Interviewer: What is the target, and where is the site?

Designer: It is an HPt domain-containing protein from Endozoicomonas, possibly one domain of a larger chain. The site is almost entirely helical, mixing hydrophobic side chains with polar and charged ones.

Interviewer: The target sequence is: MIDLGNLQQLTEGDAPLMKTLLDEFLNTTEEDLKCLDTAVEHEKSSEIASLAHRIKGSSMIVGASQLIQLTTELEEAGKQAENDKFSALLSDIRKCYNGVSEAIRNL

The starting binder, a nanobody, is: QLQLVESGGGLVQAGGSLRLSCTASGSILMMGWFRQGPGKEREFVASIIEAFGKTYYVDSVKGRFTISRDNAKNTLYLQMNSLKSEDTAVYYCAALYEYGDGSTTHWGKGTRVTVSS

Numbering runs sequentially along each chain, with no antibody scheme. How are replacements in the binder judged?

Designer: Structures and outcomes alike are computed predictions, not measurements. Each variant is compared with its parent, the best design so far.

Interviewer: Would tyrosine 56 to lysine, with glycine 102 to valine, improve on the parent?

Designer: No, a large predicted setback. Tyrosine rests against the target's Thr20 and Leu21, while lysine reaches Leu17 and Thr20 but leaves Leu21. Position 102 only grazes target Met60 either way. Putting charge beside leucines may be the cost, though neither replacement is isolated.

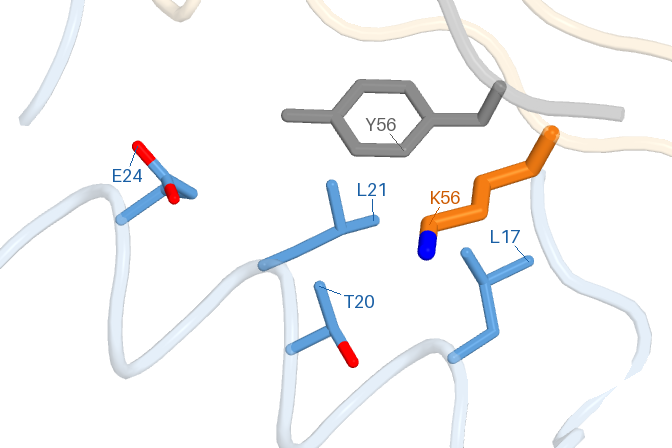
Tyrosine 56 to lysine, with the old side chain gray, the new one orange, and target Leu17, Thr20, Leu21 and Glu24 blue. The close-ups each come from a single predicted structure, whose polar contacts are dashed; the description keeps to bonds found in a majority of the models.

Interviewer: Tighter or looser after threonine 105 to asparagine?

Designer: Neither, really, in the prediction. Asparagine keeps the hydrogen bond to target Asn6 and adds one to Gln9, but gives up threonine's packing against Gln9 and Leu10, apparently an even trade. The parent stays.

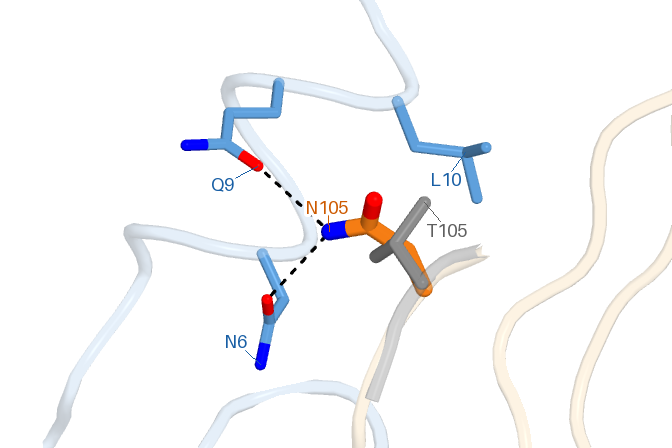
Threonine 105 to asparagine, beside target Asn6, Gln9 and Leu10.

Interviewer: What does glutamate 98 to leucine do?

Designer: It weakens predicted binding. Both side chains lie against target Met60, so leucine finds no new partner, while binder Ser103 loses backbone-mediated hydrogen bonds with target Asn6 and Met60.

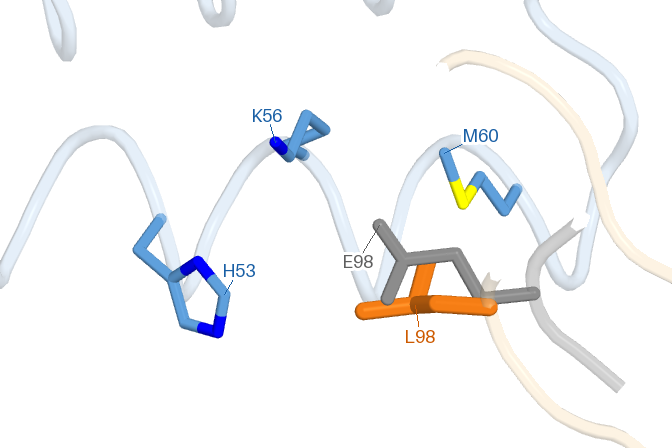
Glutamate 98 to leucine, beside target His53, Lys56 and Met60.

Interviewer: Does the binder attach better after phenylalanine 52 to leucine?

Designer: No, it is predicted to attach less well. The ring spans target Leu21, Glu24, Phe25 and Ile61, whereas leucine meets only Glu24 and Thr28. It seems too small to cover this hydrophobic patch.

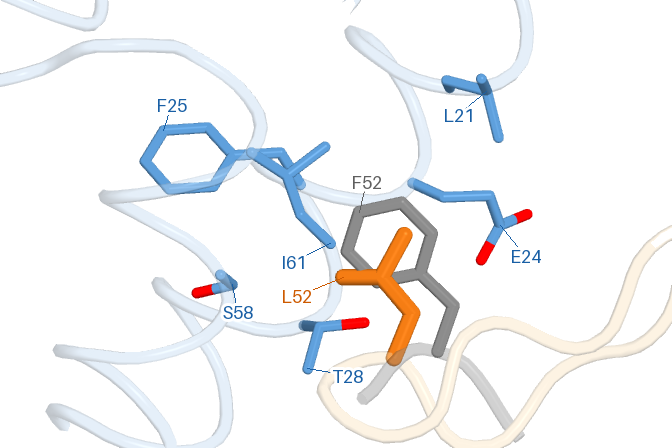
Phenylalanine 52 to leucine, near target Leu21, Glu24, Phe25 and Ile61.

Interviewer: True or false: leucine 96 to valine, with serine 103 to phenylalanine, strengthens binding.

Designer: False; modelled binding gets weaker. The shorter valine keeps target Leu10 but loses Asn6 and Ile61. Phenylalanine lies against target Asn6 and Met60 without serine's hydrogen bonds. Either loss could matter.

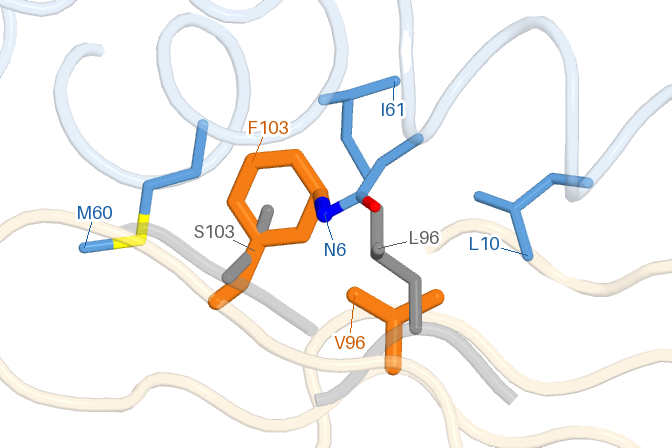
Leucine 96 to valine and serine 103 to phenylalanine, near target Asn6, Leu10, Met60 and Ile61.

Interviewer: Does leucine 96 to tryptophan make a weaker binder?

Designer: Not weaker; predicted stronger, in fact, and it becomes the parent. Tryptophan leaves target Ile61 but covers Asn6, Gln9 and Leu10, hydrogen bonding to Gln9. A broad ring with a polar NH plausibly suits this partly polar surface.

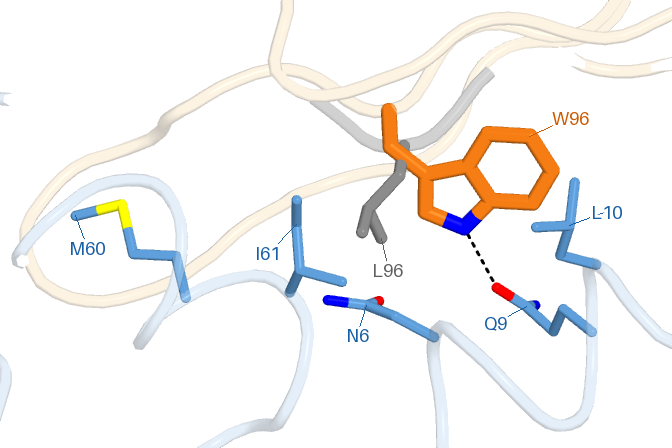
Leucine 96 to tryptophan, near target Asn6, Gln9 and Leu10.

Interviewer: Would leucine 29 to phenylalanine, with serine 103 to valine, be an improvement?

Designer: No, a predicted setback. Position 29 shifts from target Gly57 and Met60 to Met60 and Ile61. Valine touches target Asn6 but lacks the hydroxyl to hydrogen bond with it, which may contribute.

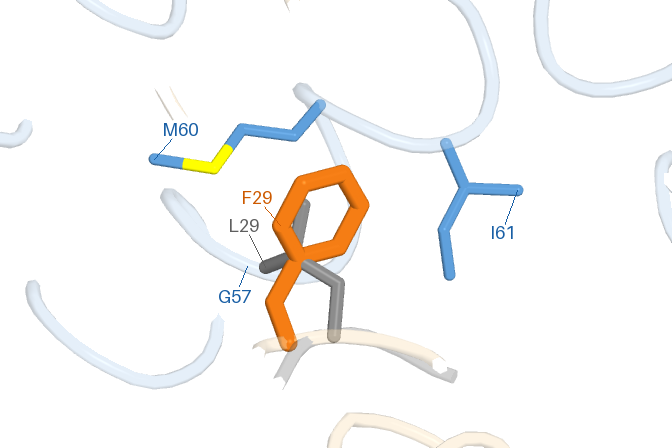
Leucine 29 to phenylalanine, near target Gly57, Met60 and Ile61.

Interviewer: Tighter or looser after isoleucine 49 to leucine, phenylalanine 52 to tyrosine, glycine 100 to threonine and serine 103 to tryptophan?

Designer: Far looser, as computed. In the parent, Ile49 meets target Leu21, Phe52 covers the patch around target Phe25, and Ser103 bonds to target Asn6. The variant cannot be placed reliably, so its contacts offer no explanation.

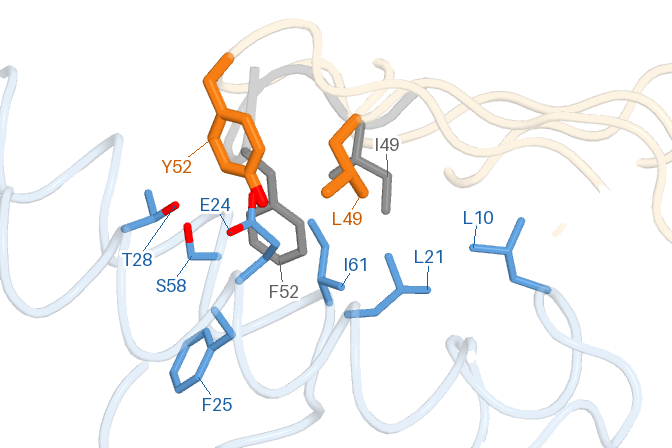
Phenylalanine 52 to tyrosine and isoleucine 49 to leucine, laid onto the parent's pose near target Leu21, Phe25 and Ile61.

Interviewer: What does lysine 54 to asparagine do?

Designer: It greatly weakens predicted binding. Lysine forms a salt bridge with target Glu24, which short, neutral asparagine cannot reproduce. That is the likely reason, although the variant's placement is uncertain.

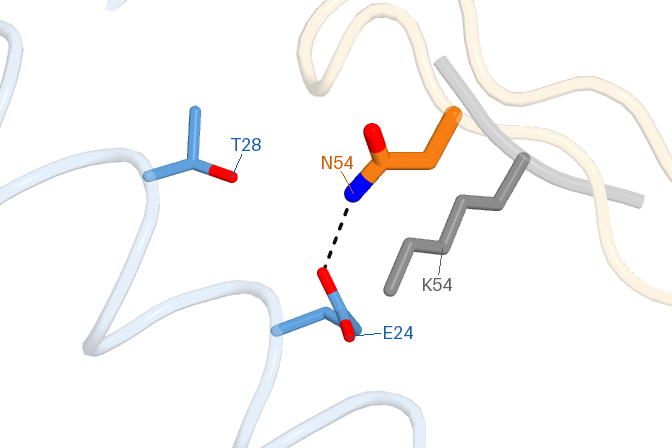
Lysine 54 to asparagine, near target Glu24 and Thr28.

Interviewer: Does it attach better after alanine 51 to isoleucine and threonine 105 to valine?

Designer: Yes, far better in the prediction, and both carry forward. Alanine only skims the target, while isoleucine settles against its Gly57, where the missing side chain presumably leaves room. Valine gives up a hydrogen bond to target Gln9, and binder Glu98 gains one to target His53. The credit belongs to the pair.

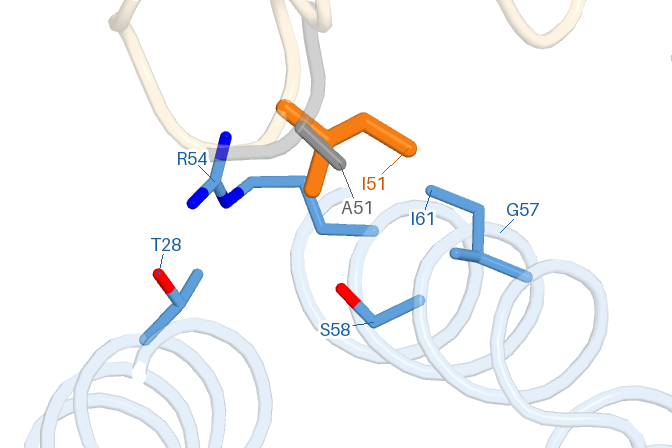
Alanine 51 to isoleucine, near target Arg54, Gly57 and Ser58.

Interviewer: True or false: leucine 29 to asparagine, serine 47 to methionine, isoleucine 49 to leucine and valine 105 to leucine strengthen binding.

Designer: False; expected binding is much weaker. Position 47 still meets target Leu10, and both new leucines gain contacts. But asparagine largely lets go of target Gly57, Met60 and Ile61, a nonpolar surface that probably suits an amide poorly.

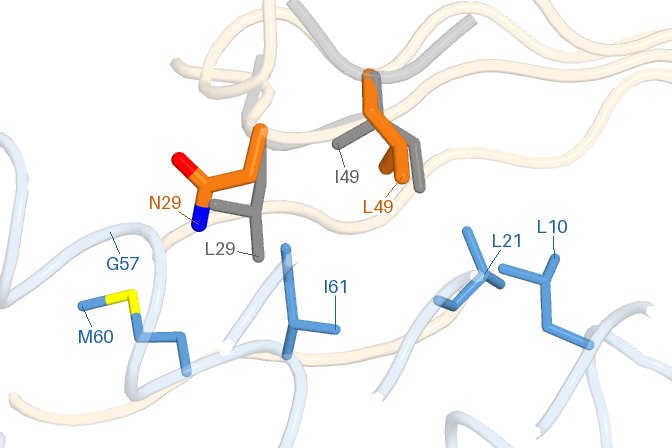
Leucine 29 to asparagine and isoleucine 49 to leucine, near target Leu21, Gly57, Met60 and Ile61.

Interviewer: Do phenylalanine 52 to tryptophan, tryptophan 96 to leucine, glycine 102 to arginine and threonine 104 to serine make a weaker binder?

Designer: No, a stronger one by prediction, and the new parent. Binder Trp52 keeps target Glu24, Phe25, Thr28 and Ile61, adds Leu21 and hydrogen bonds to Ser58. Binder Leu96 trades target Gln9 for Ile61, arginine loses glycine's backbone bond to target Asn6, and position 104 makes no lasting contact. Binder Glu98 also gains a salt bridge to target Lys56. The larger ring at 52 is a plausible cause, but is not isolated.

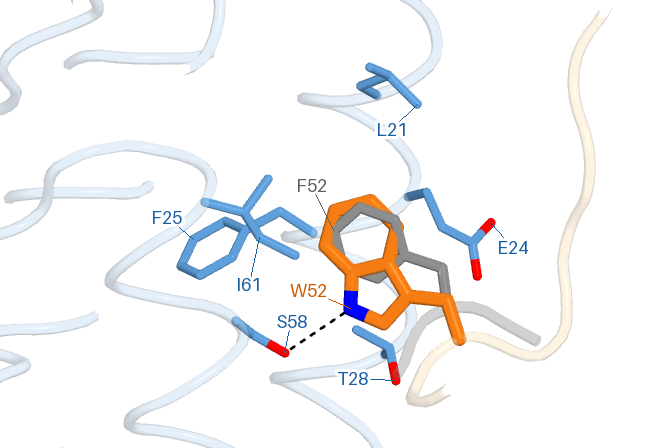
Phenylalanine 52 to tryptophan, near target Leu21, Phe25, Ser58 and Ile61.

Interviewer: Would methionine 30 to valine, aspartate 101 to asparagine, arginine 102 to aspartate and serine 103 to alanine improve on that?

Designer: No, it is a lateral change in the prediction, so the parent stays. Valine adds target Ile61, asparagine hydrogen bonds to target Thr72, and alanine bonds to target Asn6 through its backbone. Position 102 hardly reaches the target, perhaps explaining why reversing its charge is tolerated.

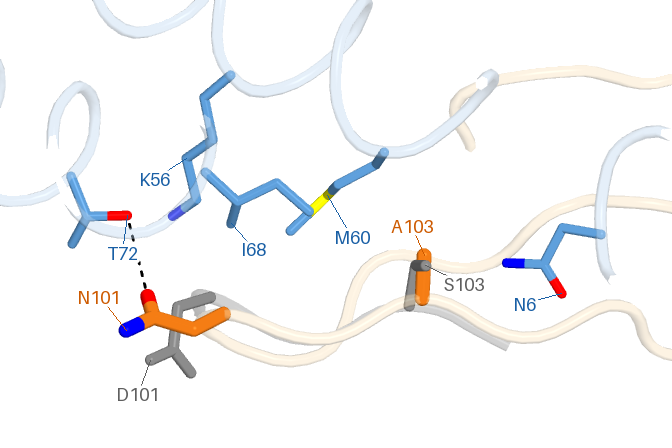
Aspartate 101 to asparagine and serine 103 to alanine, near target Asn6, Met60 and Thr72.

Interviewer: Tighter or looser after methionine 30 to glutamine, lysine 54 to arginine, leucine 96 to isoleucine and glycine 100 to glutamine?

Designer: Much looser, as modelled, although arginine preserves the salt bridge to target Glu24. Isoleucine loses target Asn6 and Ile61, position 100 loses its backbone bond to target Lys56, and position 30 puts a polar side chain against target Leu10. Any of these might contribute.

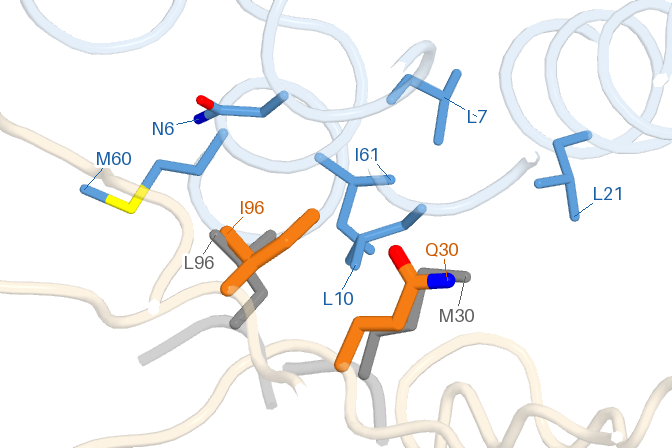
Leucine 96 to isoleucine and methionine 30 to glutamine, near target Asn6, Leu10 and Ile61.

Interviewer: What does tyrosine 56 to leucine do?

Designer: Nothing notable; predicted binding holds steady, and tyrosine stays. Leucine loses target Thr20 but keeps Leu17 and Leu21, suggesting that hydrophobic coverage matters more here than the ring.

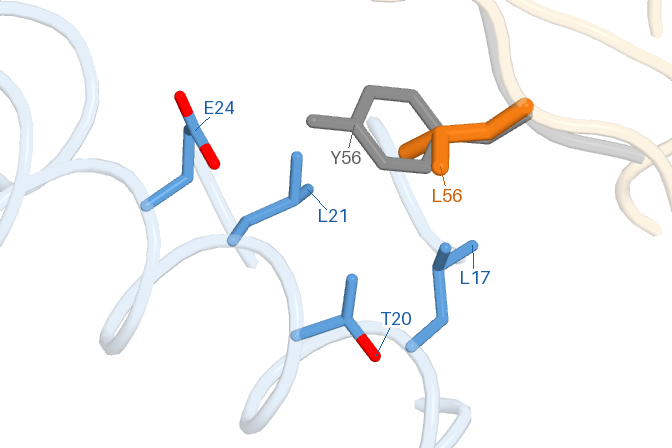
Tyrosine 56 to leucine, near target Leu17, Thr20 and Leu21.

Interviewer: Does it attach better after aspartate 101 to asparagine alone?

Designer: No, about as before in the prediction, so aspartate stays. Both rest against target Thr72, and the charge appears dispensable.

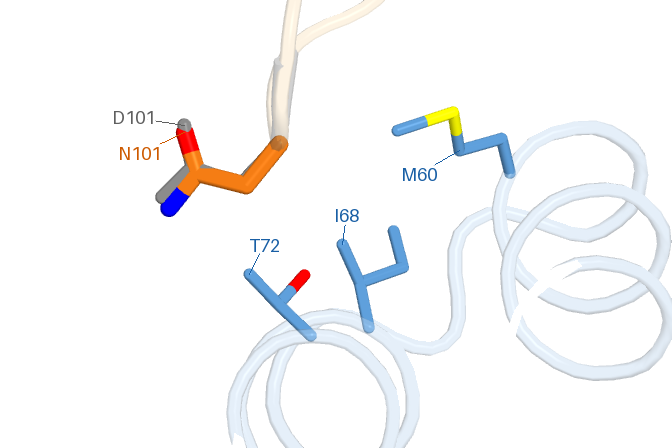
Aspartate 101 to asparagine, near target Met60, Ile68 and Thr72.

Interviewer: True or false: methionine 30 to leucine, tyrosine 56 to threonine, glutamate 98 to valine and valine 105 to histidine strengthen binding.

Designer: False; computed binding weakens. Position 30 moves from target Leu10 to Leu21, and histidine adds hydrogen bonds to target Asn6. However, threonine scarcely reaches the surface tyrosine covers, and Val98 in the binder cannot pair with target Lys56. Those losses may outweigh the gains.

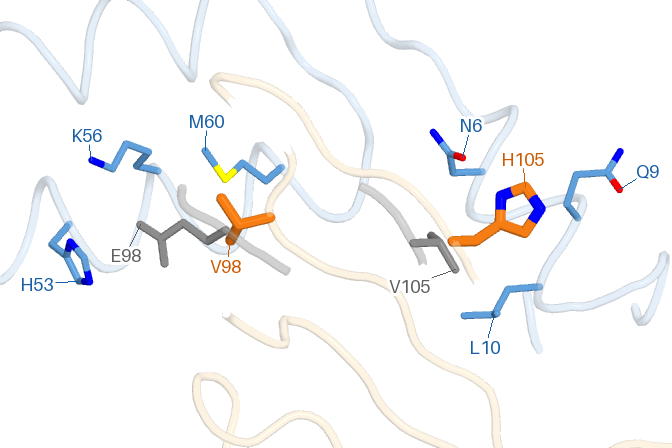
Valine 105 to histidine and glutamate 98 to valine, near target Asn6, Gln9, Lys56 and Met60.

Interviewer: Does glutamate 98 to leucine make this parent a weaker binder?

Designer: Yes, weaker by prediction. Contact with target Met60 survives, but the salt bridge to Lys56 goes. Leucine also hurts the starting design, which lacks that bridge, so the bridge is probably only part of glutamate's value.

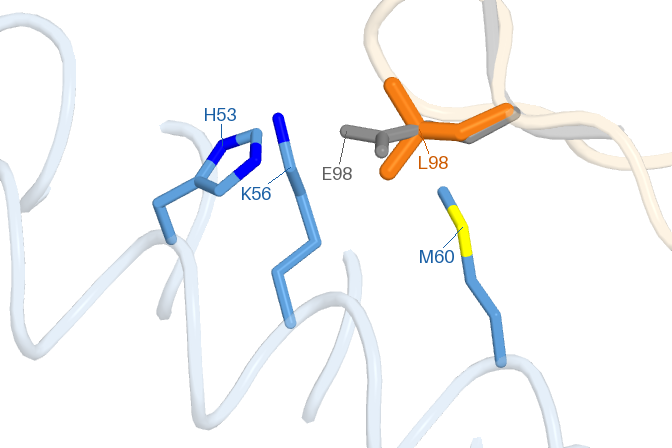
Glutamate 98 to leucine, near target His53, Lys56 and Met60.

Interviewer: Would isoleucine 51 to threonine, leucine 96 to asparagine, glycine 100 to aspartate and serine 103 to threonine improve the binder?

Designer: No, a large predicted setback. Position 51 keeps target Gly57 but loses Ser58 and a backbone bond to Arg54. Asparagine retains only target Leu10, and binder positions 98 and 100 both lose their bonds to target Lys56. Position 103 keeps its contacts, so the other replacements are likelier causes.

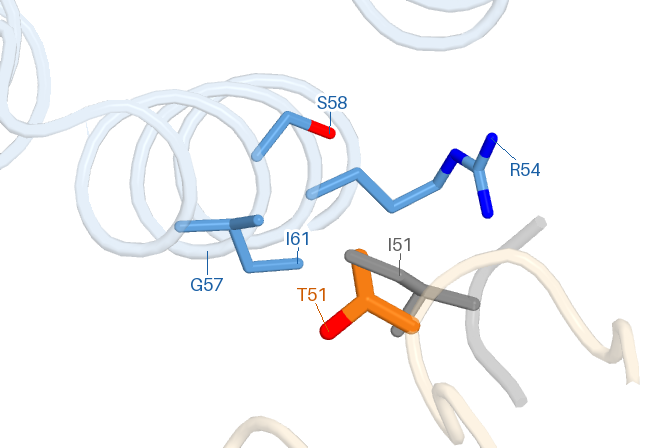
Isoleucine 51 to threonine, near target Arg54, Gly57 and Ser58.

Interviewer: Which design is best overall?

Designer: The one carrying alanine 51 to isoleucine, phenylalanine 52 to tryptophan, glycine 102 to arginine, threonine 104 to serine and threonine 105 to valine, with leucine restored at 96. Its interface is confidently modelled, and it is predicted to bind far better than the start.

Its sequence is: QLQLVESGGGLVQAGGSLRLSCTASGSILMMGWFRQGPGKEREFVASIIEIWGKTYYVDSVKGRFTISRDNAKNTLYLQMNSLKSEDTAVYYCAALYEYGDRSSVHWGKGTRVTVSS

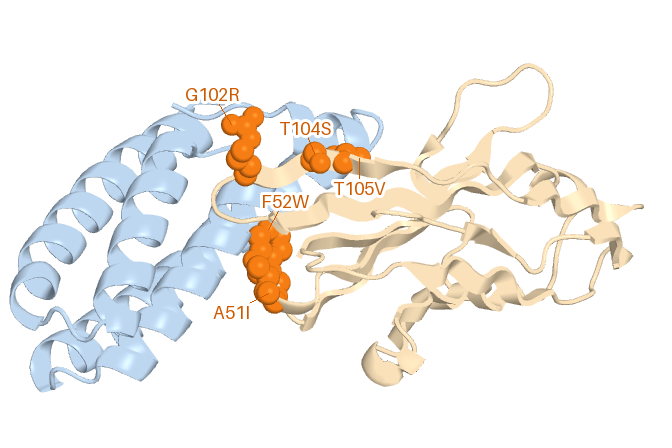
The final complex, with the target pale blue, the binder pale orange and side chains that differ from the start as orange spheres.

Interviewer: What does this target want from a binder?

Designer: The predictions favor a hydrophobic center: a large aromatic at binder position 52 over target Leu21, Phe25 and Ile61, with isoleucine at 51 and leucine at 29 around target Gly57, though those two preferences come from combined replacements. Leucine or tryptophan suits 96, against target Asn6 and Leu10, and tyrosine or leucine suits 56, against target Leu17 and Leu21.

Around that center, they favor binder Lys54 facing target Glu24, binder Glu98 and Gly100 beside target Lys56, and a small residue at 103 that can hydrogen bond to target Asn6. Positions 101 and 102 look tolerant. They disfavor removing the charge at binder 54 or 98 and shrinking 52. Less certainly, they disfavor polar residues at 29, 30 or 51, and valine, isoleucine or asparagine at 96.